# Side-chain replacements in a nanobody designed against a bacterial transposase zinc-ribbon domain-containing protein

Target sequence (possibly one domain of the protein): MGAKAKFSEGWCYETLREARWPNGTICPYCGQGRVTTHTRFTNTPRHRYLCLDCRRTFSDLTGTPFARTNLPLSTWFFCLQLSGQGLRTSELARELRVKWDTLLYMQRRLTLPLNRPGLIRRLREAAQEIQSE

Starting nanobody (VHH) sequence: QVQLVETGGGLVQAGGSLRLSCVASGGTFDVRRMGWFRQAPGKERDFVAGIFIKSSYQYYQDSVKGRFTISRDNAKNTVYLQMNSLKPEDTAVYYCKARVRLPSEGSGSVNVWGRGTLVTVSS

Co-folded model of the target and the binder:
């Protein structure tokens, strides 16, 4: 029996932004760094942005495996924390408190060859670093 | 080379308060996060509190939420840990940690640790 991960949504989004954009936010569509944060979203964990060059909007999740899902980012971080520990799929689903098909979906999204492996590795390291005894 | 110096440790009775300080100095560096860890006798080093420097987002271990507050001084590379309602189980050596980017390290980050400051909480 496992407890829910201690990752707050705020911590997860801060960690994602730091790992994704160490030198400032970059538009995932055009690659330019001239972006502005939509002020309505600055007090929520997930931020949204407008690219001043290509005029598209995007969020912290756009272009990541975590986009377009109802799963909280904290659930993804807990999955990353545990994924290096050799758990069977059933054990991992139980620890994450998600249905089996949800976990298979998550694992597929995290292992796609087109994912940015450096990002996933950095996020896994961050999730494991905060873990306390 | 980046150096962290902790101050503010000492002996205090249960229920009391202490304020720890950590100053980061030395060379050119970009501090990304700062935080506090602690190690009680016979135990592993354990996370206490952290802060993201740019956003000032704070996060805490559950056992210290509501009692401890991490903060920073924007004019200095300094973070503080205000510890209130101290308990004997808070007795530990408290370490400051910073995650920094150095120009010589490219895009990578490194962790820097302080030497620690002893906090003893008596019953």
């Amino acid at each position: 029996m496992g407890a829910k991960a201690k990752f707050s949504e705020g911590w997860c989004y801060e960690t994602l932004r730091e790992a994704r954009w160490p030198n400032g936010t970059i538009c995932p569509y055009c690659g330019q760094g001239r972006v502005t944060t939509h002020t309505r979203f600055t007090n929520t964990p997930r931020h949204r942005y407008l690219c001043l060059d290509c005029r598209r909007t995007f969020s912290d999740l756009t272009g990541t495996p975590f986009a377009r899902t109802n799963l909280p980012l904290s659930t993804w971080f807990f999955c990353l924390q545990l994924s290096g520990q050799g758990l069977r799929t059933s054990e991992l689903a139980r620890e994450l408190r998600v249905k089996w098909d949800t976990l298979l979906y998550m694992q597929r999204r995290l292992t796609l060859p087109l994912n940015r492996p450096g990002l996933i590795r950095r996020l896994r390291e961050a999730a494991q670093e905060i873990q306390s005894e | 080379q980046v150096q962290l110096v902790e101050t503010g440790g000492g002996l205090v009775q249960a229920g009391g308060s202490l304020r720890l300080s950590c100053v980061a100095s030395g060379g050119t560096f970009d501090v990304r996060r700062m935080g506090w860890f602690r190690q009680a006798p016979g135990k592993e080093r354990d996370f206490v509190a952290g802060i993201f420097i740019k956003s000032s987002y704070q996060y805490y271990q559950d056992s210290v939420k509501g009692r401890f507050t991490i903060s920073r001084d924007n004019a200095k590379n300094t973070v503080y840990l205000q510890m209130n309602s101290l308990k004997p189980e808070d007795t530990a050596v408290y370490y400051c940690k910073a995650r920094v980017r150095l120009p010589s390290e490219g895009s990578g980050s490194v962790n820097v640790w302080g030497r620690g400051t002893l906090v003893t909480v008596s019953s």

The site on the target comprised a helical face (Gly10, Trp11, Glu14, Thr15, Glu18), the adjoining loops (Ser8 and Trp21 to Gly24) and a C-terminal stretch around Glu129 and Ile130. The starting nanobody set CDR2 against the helical face and CDR1 against Thr15, Glu18 and Pro22, while CDR3 reached Asn23 and Glu129 and the framework met Ile130. Numbering is sequential along each chain and follows no antibody scheme; every replacement was in the binder. All structures, and all gains, losses and unchanged outcomes, were computed rather than measured.

1. The starting sequence served as the first working design and received Y57R/N111Y. Tyr57 in CDR2 had lain against target Gly10, Trp11 and Glu14 and hydrogen-bonded to Ser8 and the Trp11 backbone; Asn111 in CDR3 had hydrogen-bonded to target Glu129. Predicted affinity was far lower, and the pair was dropped. The variant could not be placed reliably on the target. Loss of the ring at 57 was a plausible cause, although the replacements were not separated.

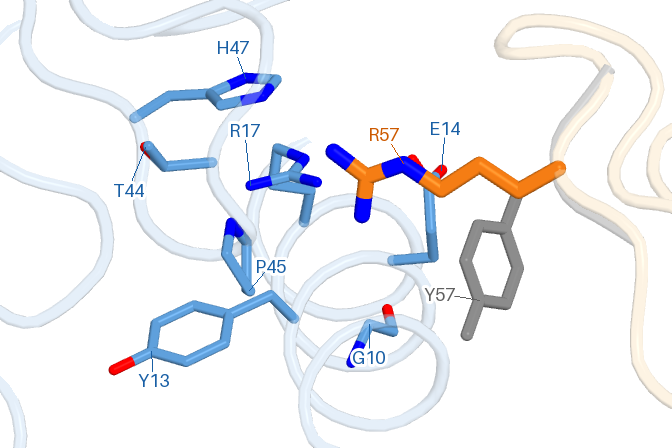
Y57R overlaid on the earlier pose, with the old side chain gray, the new one orange and target residues, including Gly10, Glu14 and Arg17, blue. Only one of the repeated predictions is pictured each time, with dashes for its possible hydrogen bonds; only those that persist from model to model count as bonds in the text.

2. The next design carried F52Y/Y57R. Phe52, also in CDR2, had touched target Trp11, Glu14 and Thr15, beside the patch covered by binder Tyr57. This design was predicted to bind much worse and was set aside. No dependable complex emerged. Since Y57R was shared with design 1, suspicion fell on exchanging a flat ring for a flexible, charged chain.

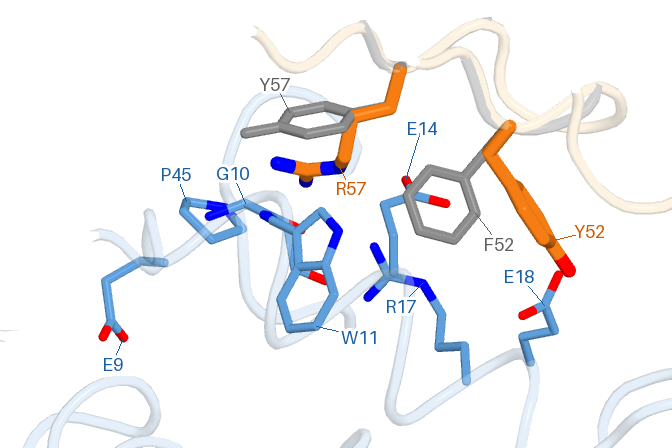
F52Y/Y57R overlaid on the earlier pose, near target Gly10, Trp11, Glu14 and Glu18.

3. R33W/Y57F removed the hydroxyl from Tyr57, the partner of target Ser8, and replaced Arg33 in CDR1, which had hydrogen-bonded to target Thr15 and both packed and formed a salt bridge with Glu18. The pair was predicted to be harmful and was not kept. Phe57 preserved the ring's packing but lost the hydrogen bonds, and Trp33 found no lasting partner. Binder Arg32 took over the bridge to target Glu18, and binder Tyr59 gained a hydrogen bond to target Trp11, apparently without making up the deficit.

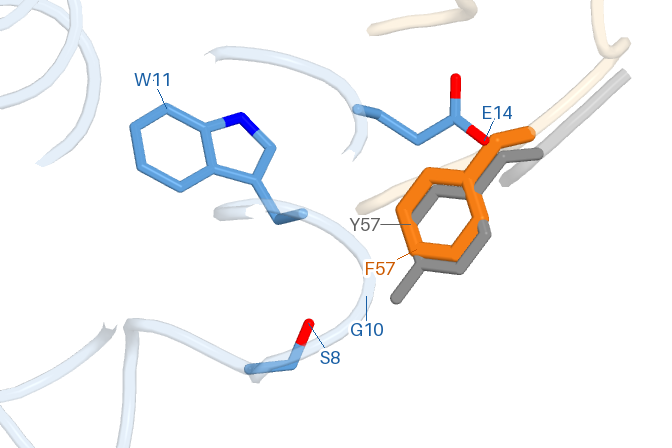
Y57F beside target Ser8, Gly10, Trp11 and Glu14.

4. F52Y/R101V/S104G added a hydroxyl to the ring facing target Trp11, Glu14 and Thr15, and altered CDR3, where Arg101 had hydrogen-bonded to target Asn23 and Ser104 had no regular contact. Predicted affinity was higher, and this became the working design. Tyr52 rested on target Glu14, Thr15 and Glu18 and hydrogen-bonded to Thr15; Val101 and Gly104 made no persistent contact. Binder Arg33 gained a salt bridge to target Glu129, and binder Arg99 one to target Glu125, though close to the like-charged Arg121. The new polar pairings may have contributed, but no single replacement could be credited.

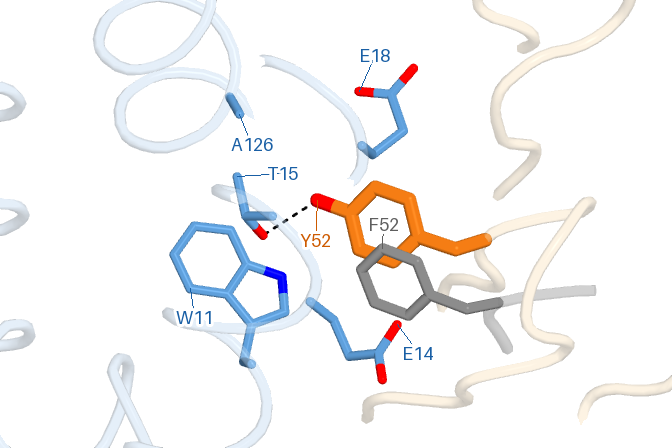
F52Y among target Trp11, Glu14, Thr15 and Glu18.

5. In R32F/Y59L, the outgoing Arg32 of CDR1 had leaned on target Pro22 and hydrogen-bonded to its backbone, while Tyr59 of CDR2 had touched target Trp11 and Ile130. The combination was predicted to be very harmful and was discarded. Its binding geometry was uncertain. A phenylalanine side chain cannot donate a hydrogen bond, and leucine may have been too small to span Trp11 and Ile130.

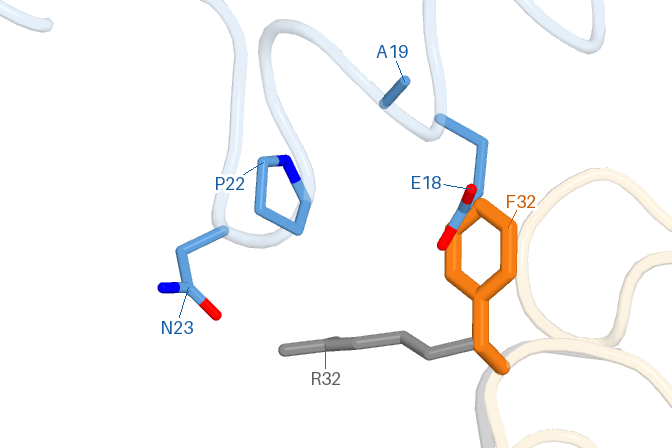
R32F superposed on the earlier pose, with target Glu18, Pro22 and Asn23.

6. R33A/Y59R replaced Arg33, by then salt-bridged to target Glu18 and Glu129, together with Tyr59, which lay on target Trp11 and Ile130. A much lower affinity was predicted, so the working design stood. No trustworthy pose was obtained. Alanine presumably deprived the glutamates of a counter-charge, while arginine at 59 would have put a charge against nonpolar side chains.

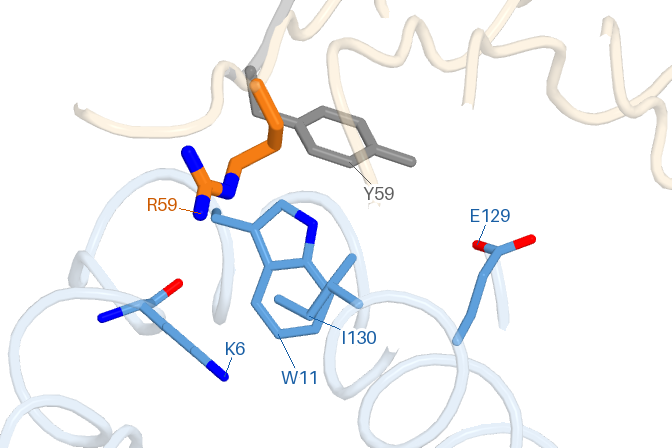
Y59R superposed on the earlier pose, with target Lys6, Trp11, Glu129 and Ile130.

7. Y52E/Y57A exchanged the CDR2 rings that together covered the target helix from Gly10 to Glu18 and hydrogen-bonded to Thr15 and the Trp11 backbone. The variant was predicted to bind far worse and was rejected. It had no well-defined position on the target. Likely reasons were the loss of broad aromatic surfaces and the arrival of a carboxylate beside target Glu14 and Glu18.

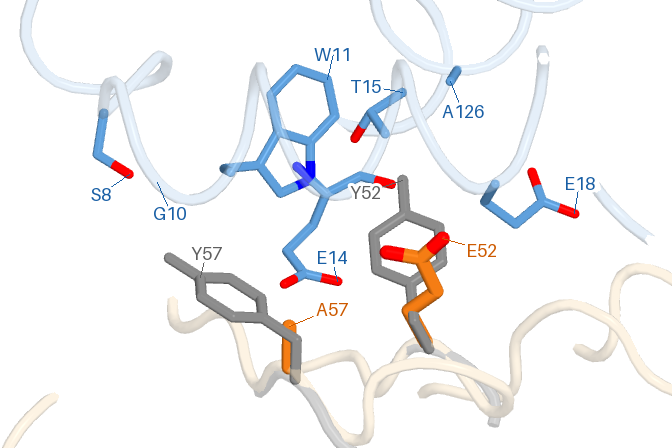
Y52E/Y57A overlaid on the earlier pose, facing target Trp11, Glu14, Thr15 and Glu18.

8. K54R/R99L followed. Lys54 in CDR2 had only grazed the target loop from Trp21 to Gly24; Arg99 in CDR3 had paired with target Glu125 while lying near Arg121. These replacements were predicted to be helpful, and both were carried forward. Arg54 brushed target Glu18 and Pro22, and Leu99 had no consistent contact. Relief of repulsion from target Arg121 may have outweighed the lost salt bridge, but the new contacts themselves explained little.

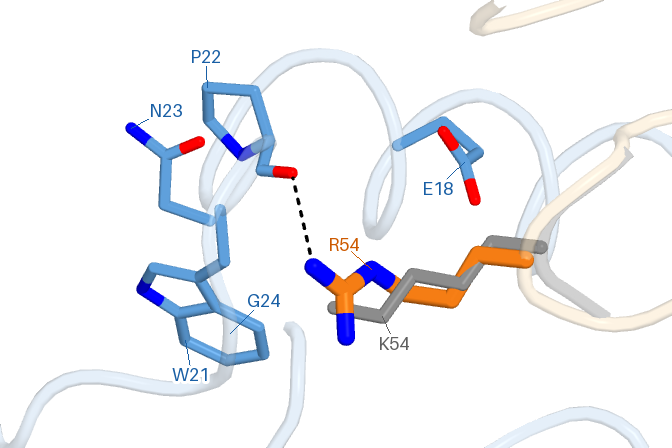
K54R near target Glu18 and the loop from Trp21 to Gly24.

9. R32H/Y52N/R54Q altered CDR1 and CDR2. Arg32 had touched target Pro22 and hydrogen-bonded to Asn23, Tyr52 had covered target Glu14, Thr15 and Glu18, and Arg54 had made only glancing contact. Predicted affinity was much lower, and none of the changes was retained. The complex could not be modelled with confidence. Losing the ring at 52, or positive charge near an acidic surface, could have been responsible.

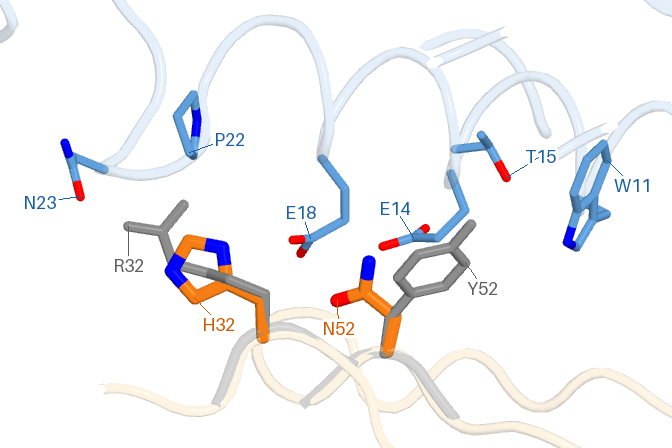
R32H/Y52N overlaid on the earlier pose, with target Glu14, Thr15, Glu18, Pro22 and Asn23.

10. R32H/R54T/S55K replaced the same arginines near target Pro22, along with Ser55 in CDR2, which had hydrogen-bonded to target Glu14. The set was predicted to be strongly harmful and was abandoned. No reliable arrangement was found. Keeping the CDR2 rings was evidently not enough, and lysine, despite a charge complementary to Glu14, may not have fitted where serine had.

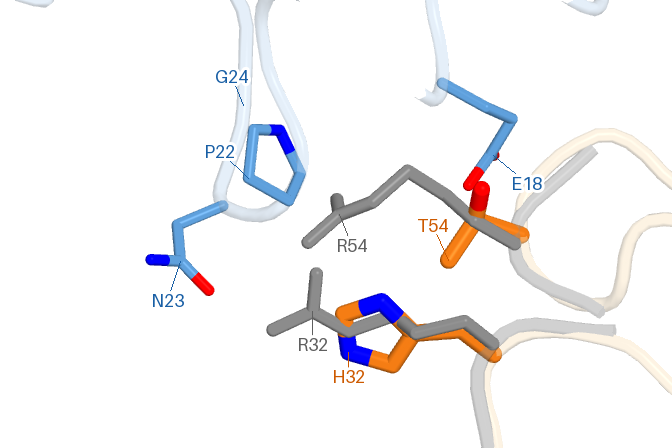
R32H/R54T superposed on the earlier pose, beside target Glu18, Pro22, Asn23 and Gly24.

11. R32V/Y52T/S55D/Y57T changed Arg32, the partner of target Pro22 and Asn23, and the CDR2 residues Tyr52, Ser55 and Tyr57, which all met target Glu14. This design was predicted to bind much worse and went no further. Its placement was unresolved. Threonines probably covered too little of the helix, and Asp55 would have faced a like charge.

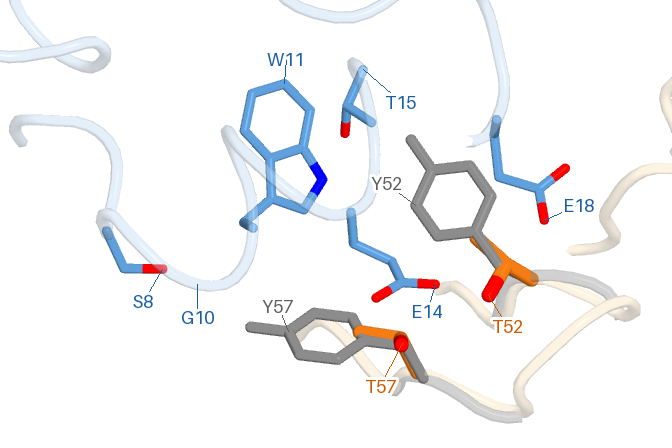
Y52T/Y57T overlaid on the earlier pose, against target Gly10, Trp11, Glu14 and Thr15.

12. R32L/Y52F/S109V/V110S replaced Arg32 at target Pro22 and Asn23 and removed the hydroxyl of Tyr52, which had hydrogen-bonded to target Thr15. Ser109 and Val110 in CDR3 had lacked stable contacts. The result was predicted to bind better and became the working design. Leu32 packed against target Glu18 and Pro22, and Val109 also reached that proline, whereas Ser110 remained unengaged. Phe52 met target Trp11 as well as Glu14, Thr15 and Glu18. Binder Tyr57 regained its hydrogen bond to target Ser8, and binder Leu99 settled against target Glu18. Wider nonpolar packing seemed to more than repay the lost hydrogen bonds, although the individual shares were unknown.

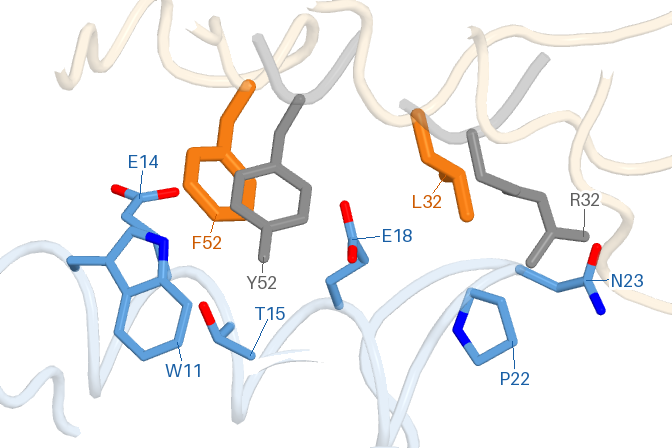
R32L/Y52F with target Trp11, Glu14, Thr15, Glu18 and Pro22.

13. D30R/S56G/Q58P/S107N involved residues across the CDRs, none in sustained contact with the target. Together they were predicted to be harmless but of no clear benefit, and the working design was unchanged. Arg30 hydrogen-bonded to target Asn23 and the Pro22 backbone; the other new residues found no regular partners. Binder Arg54, however, lost its own hydrogen bond to that backbone, and binder Leu99 left target Glu18, so gains and losses may have cancelled.

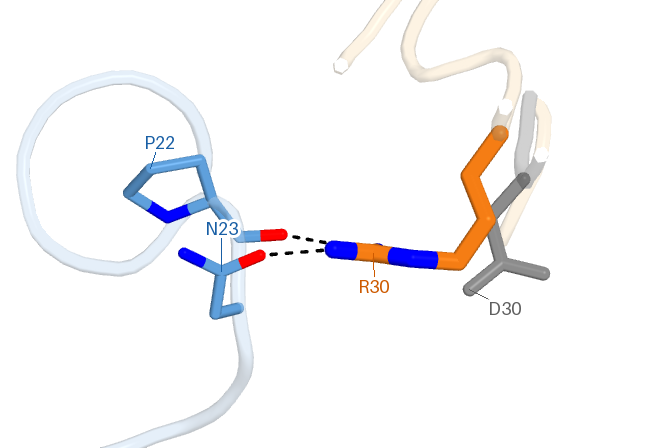
D30R beside target Pro22 and Asn23.

14. L32Y/F52Y put tyrosines in place of Leu32, which had touched target Glu18 and Pro22, and Phe52, which had covered the target helix from Trp11 to Glu18. Affinity was predicted to be far lower, and the pair was not adopted. The modelled pose was too uncertain to assign contacts. Because Tyr52 had been accommodated in earlier working designs, the bulky ring at 32, alone or combined with it, was the likelier problem.

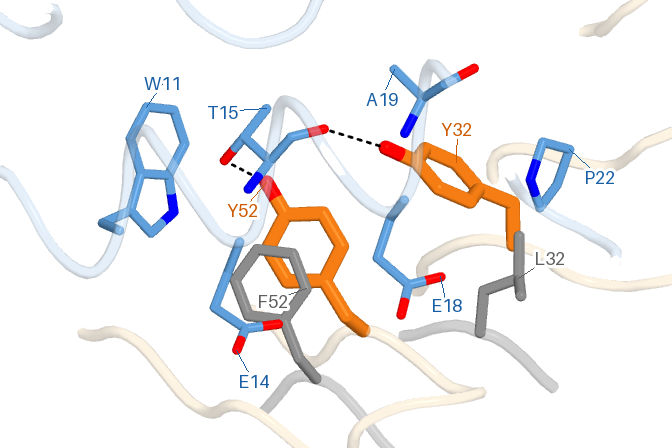
L32Y/F52Y with target Trp11, Glu14, Glu18, Ala19 and Pro22.

15. L32Y/Y57R joined the same replacement beside target Glu18 and Pro22 to the removal of Tyr57 from its seat on target Ser8, Gly10, Trp11 and Glu14. The pair was predicted to be severely harmful and was dropped. No credible complex resulted. Each replacement had already appeared in an unfavorable design, so either or both may have been at fault.

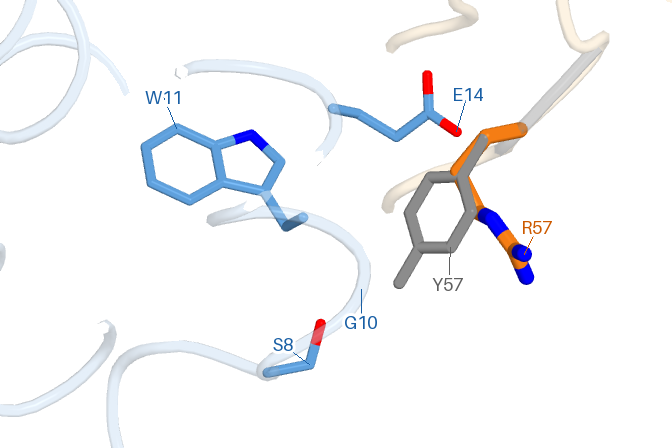
Y57R superposed on the earlier pose, with target Ser8, Gly10, Trp11 and Glu14.

16. F52Q/Y57H/K97H/V101L changed the rings lying along the target helix and, in CDR3, Lys97, salt-bridged to target Glu129, and Val101, which had come to touch target Pro22. The variant was predicted to bind far worse and was not kept. Its orientation on the target remained undetermined. Smaller, more polar residues at 52 and 57 probably weakened packing, and a mostly neutral histidine would be a poor substitute for lysine in a salt bridge.

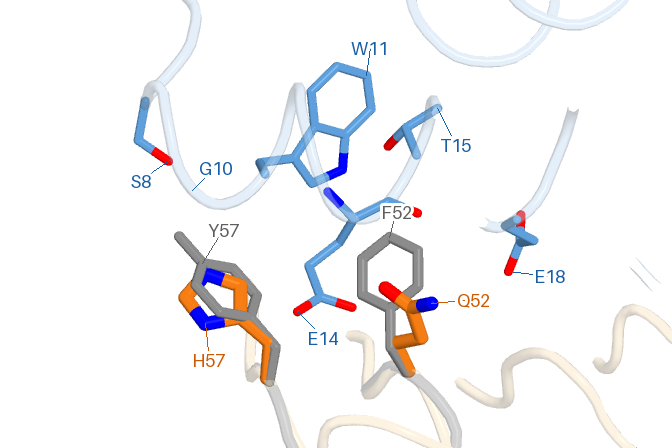
F52Q/Y57H overlaid on the earlier pose, facing target Ser8, Trp11, Glu14 and Glu18.

Design 12 was the best overall. It carried R32L/K54R/R99L/R101V/S104G/S109V/V110S relative to the start, position 52 having returned to phenylalanine. It was predicted to bind far better than the starting nanobody, with a confidently modelled interface.

Final sequence: QVQLVETGGGLVQAGGSLRLSCVASGGTFDVLRMGWFRQAPGKERDFVAGIFIRSSYQYYQDSVKGRFTISRDNAKNTVYLQMNSLKPEDTAVYYCKALVVLPGEGSGVSNVWGRGTLVTVSS

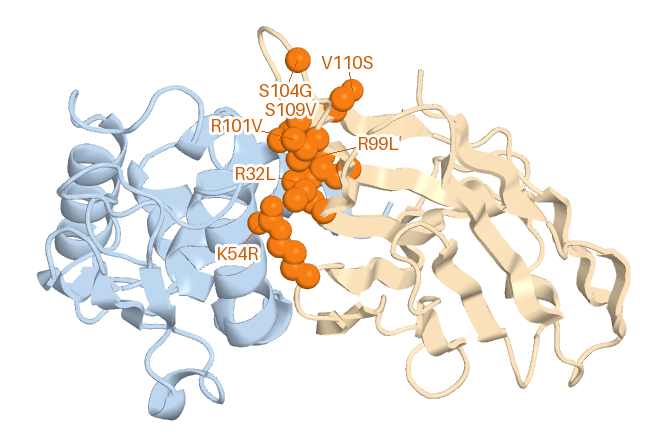
The final complex, with the target pale blue, the binder pale orange and side chains differing from the start as orange spheres.

The predictions favored a binder with an aromatic CDR2 around target Trp11: Phe52 along the helix (tyrosine was also accommodated), Tyr57 providing both packing and hydrogen bonds, and Tyr59 reaching across to target Ile130. The target's glutamates were met by well-placed polar partners, with binder Arg33 bridging Glu18 and Glu129, binder Lys97 pairing with Glu129, and binder Ser55 hydrogen-bonding to Glu14. Around target Glu18 and Pro22, the favored binder used aliphatic side chains (Leu32, Leu99, Val101 and Val109), while its Arg54 hydrogen-bonded to the loop backbone. Framework Phe37, Asp46, Phe47 and Gln61 met the target's C-terminal stretch.

The predictions disfavored designs that put small or charged residues in place of the CDR2 rings, removed Arg33, charged position 55 or introduced a ring at 32. Extra hydrogen bonds at the rim brought no predicted gain when other contacts were lost alongside them. Because every design combined replacements, these preferences were inferred from recurring patterns rather than isolated effects.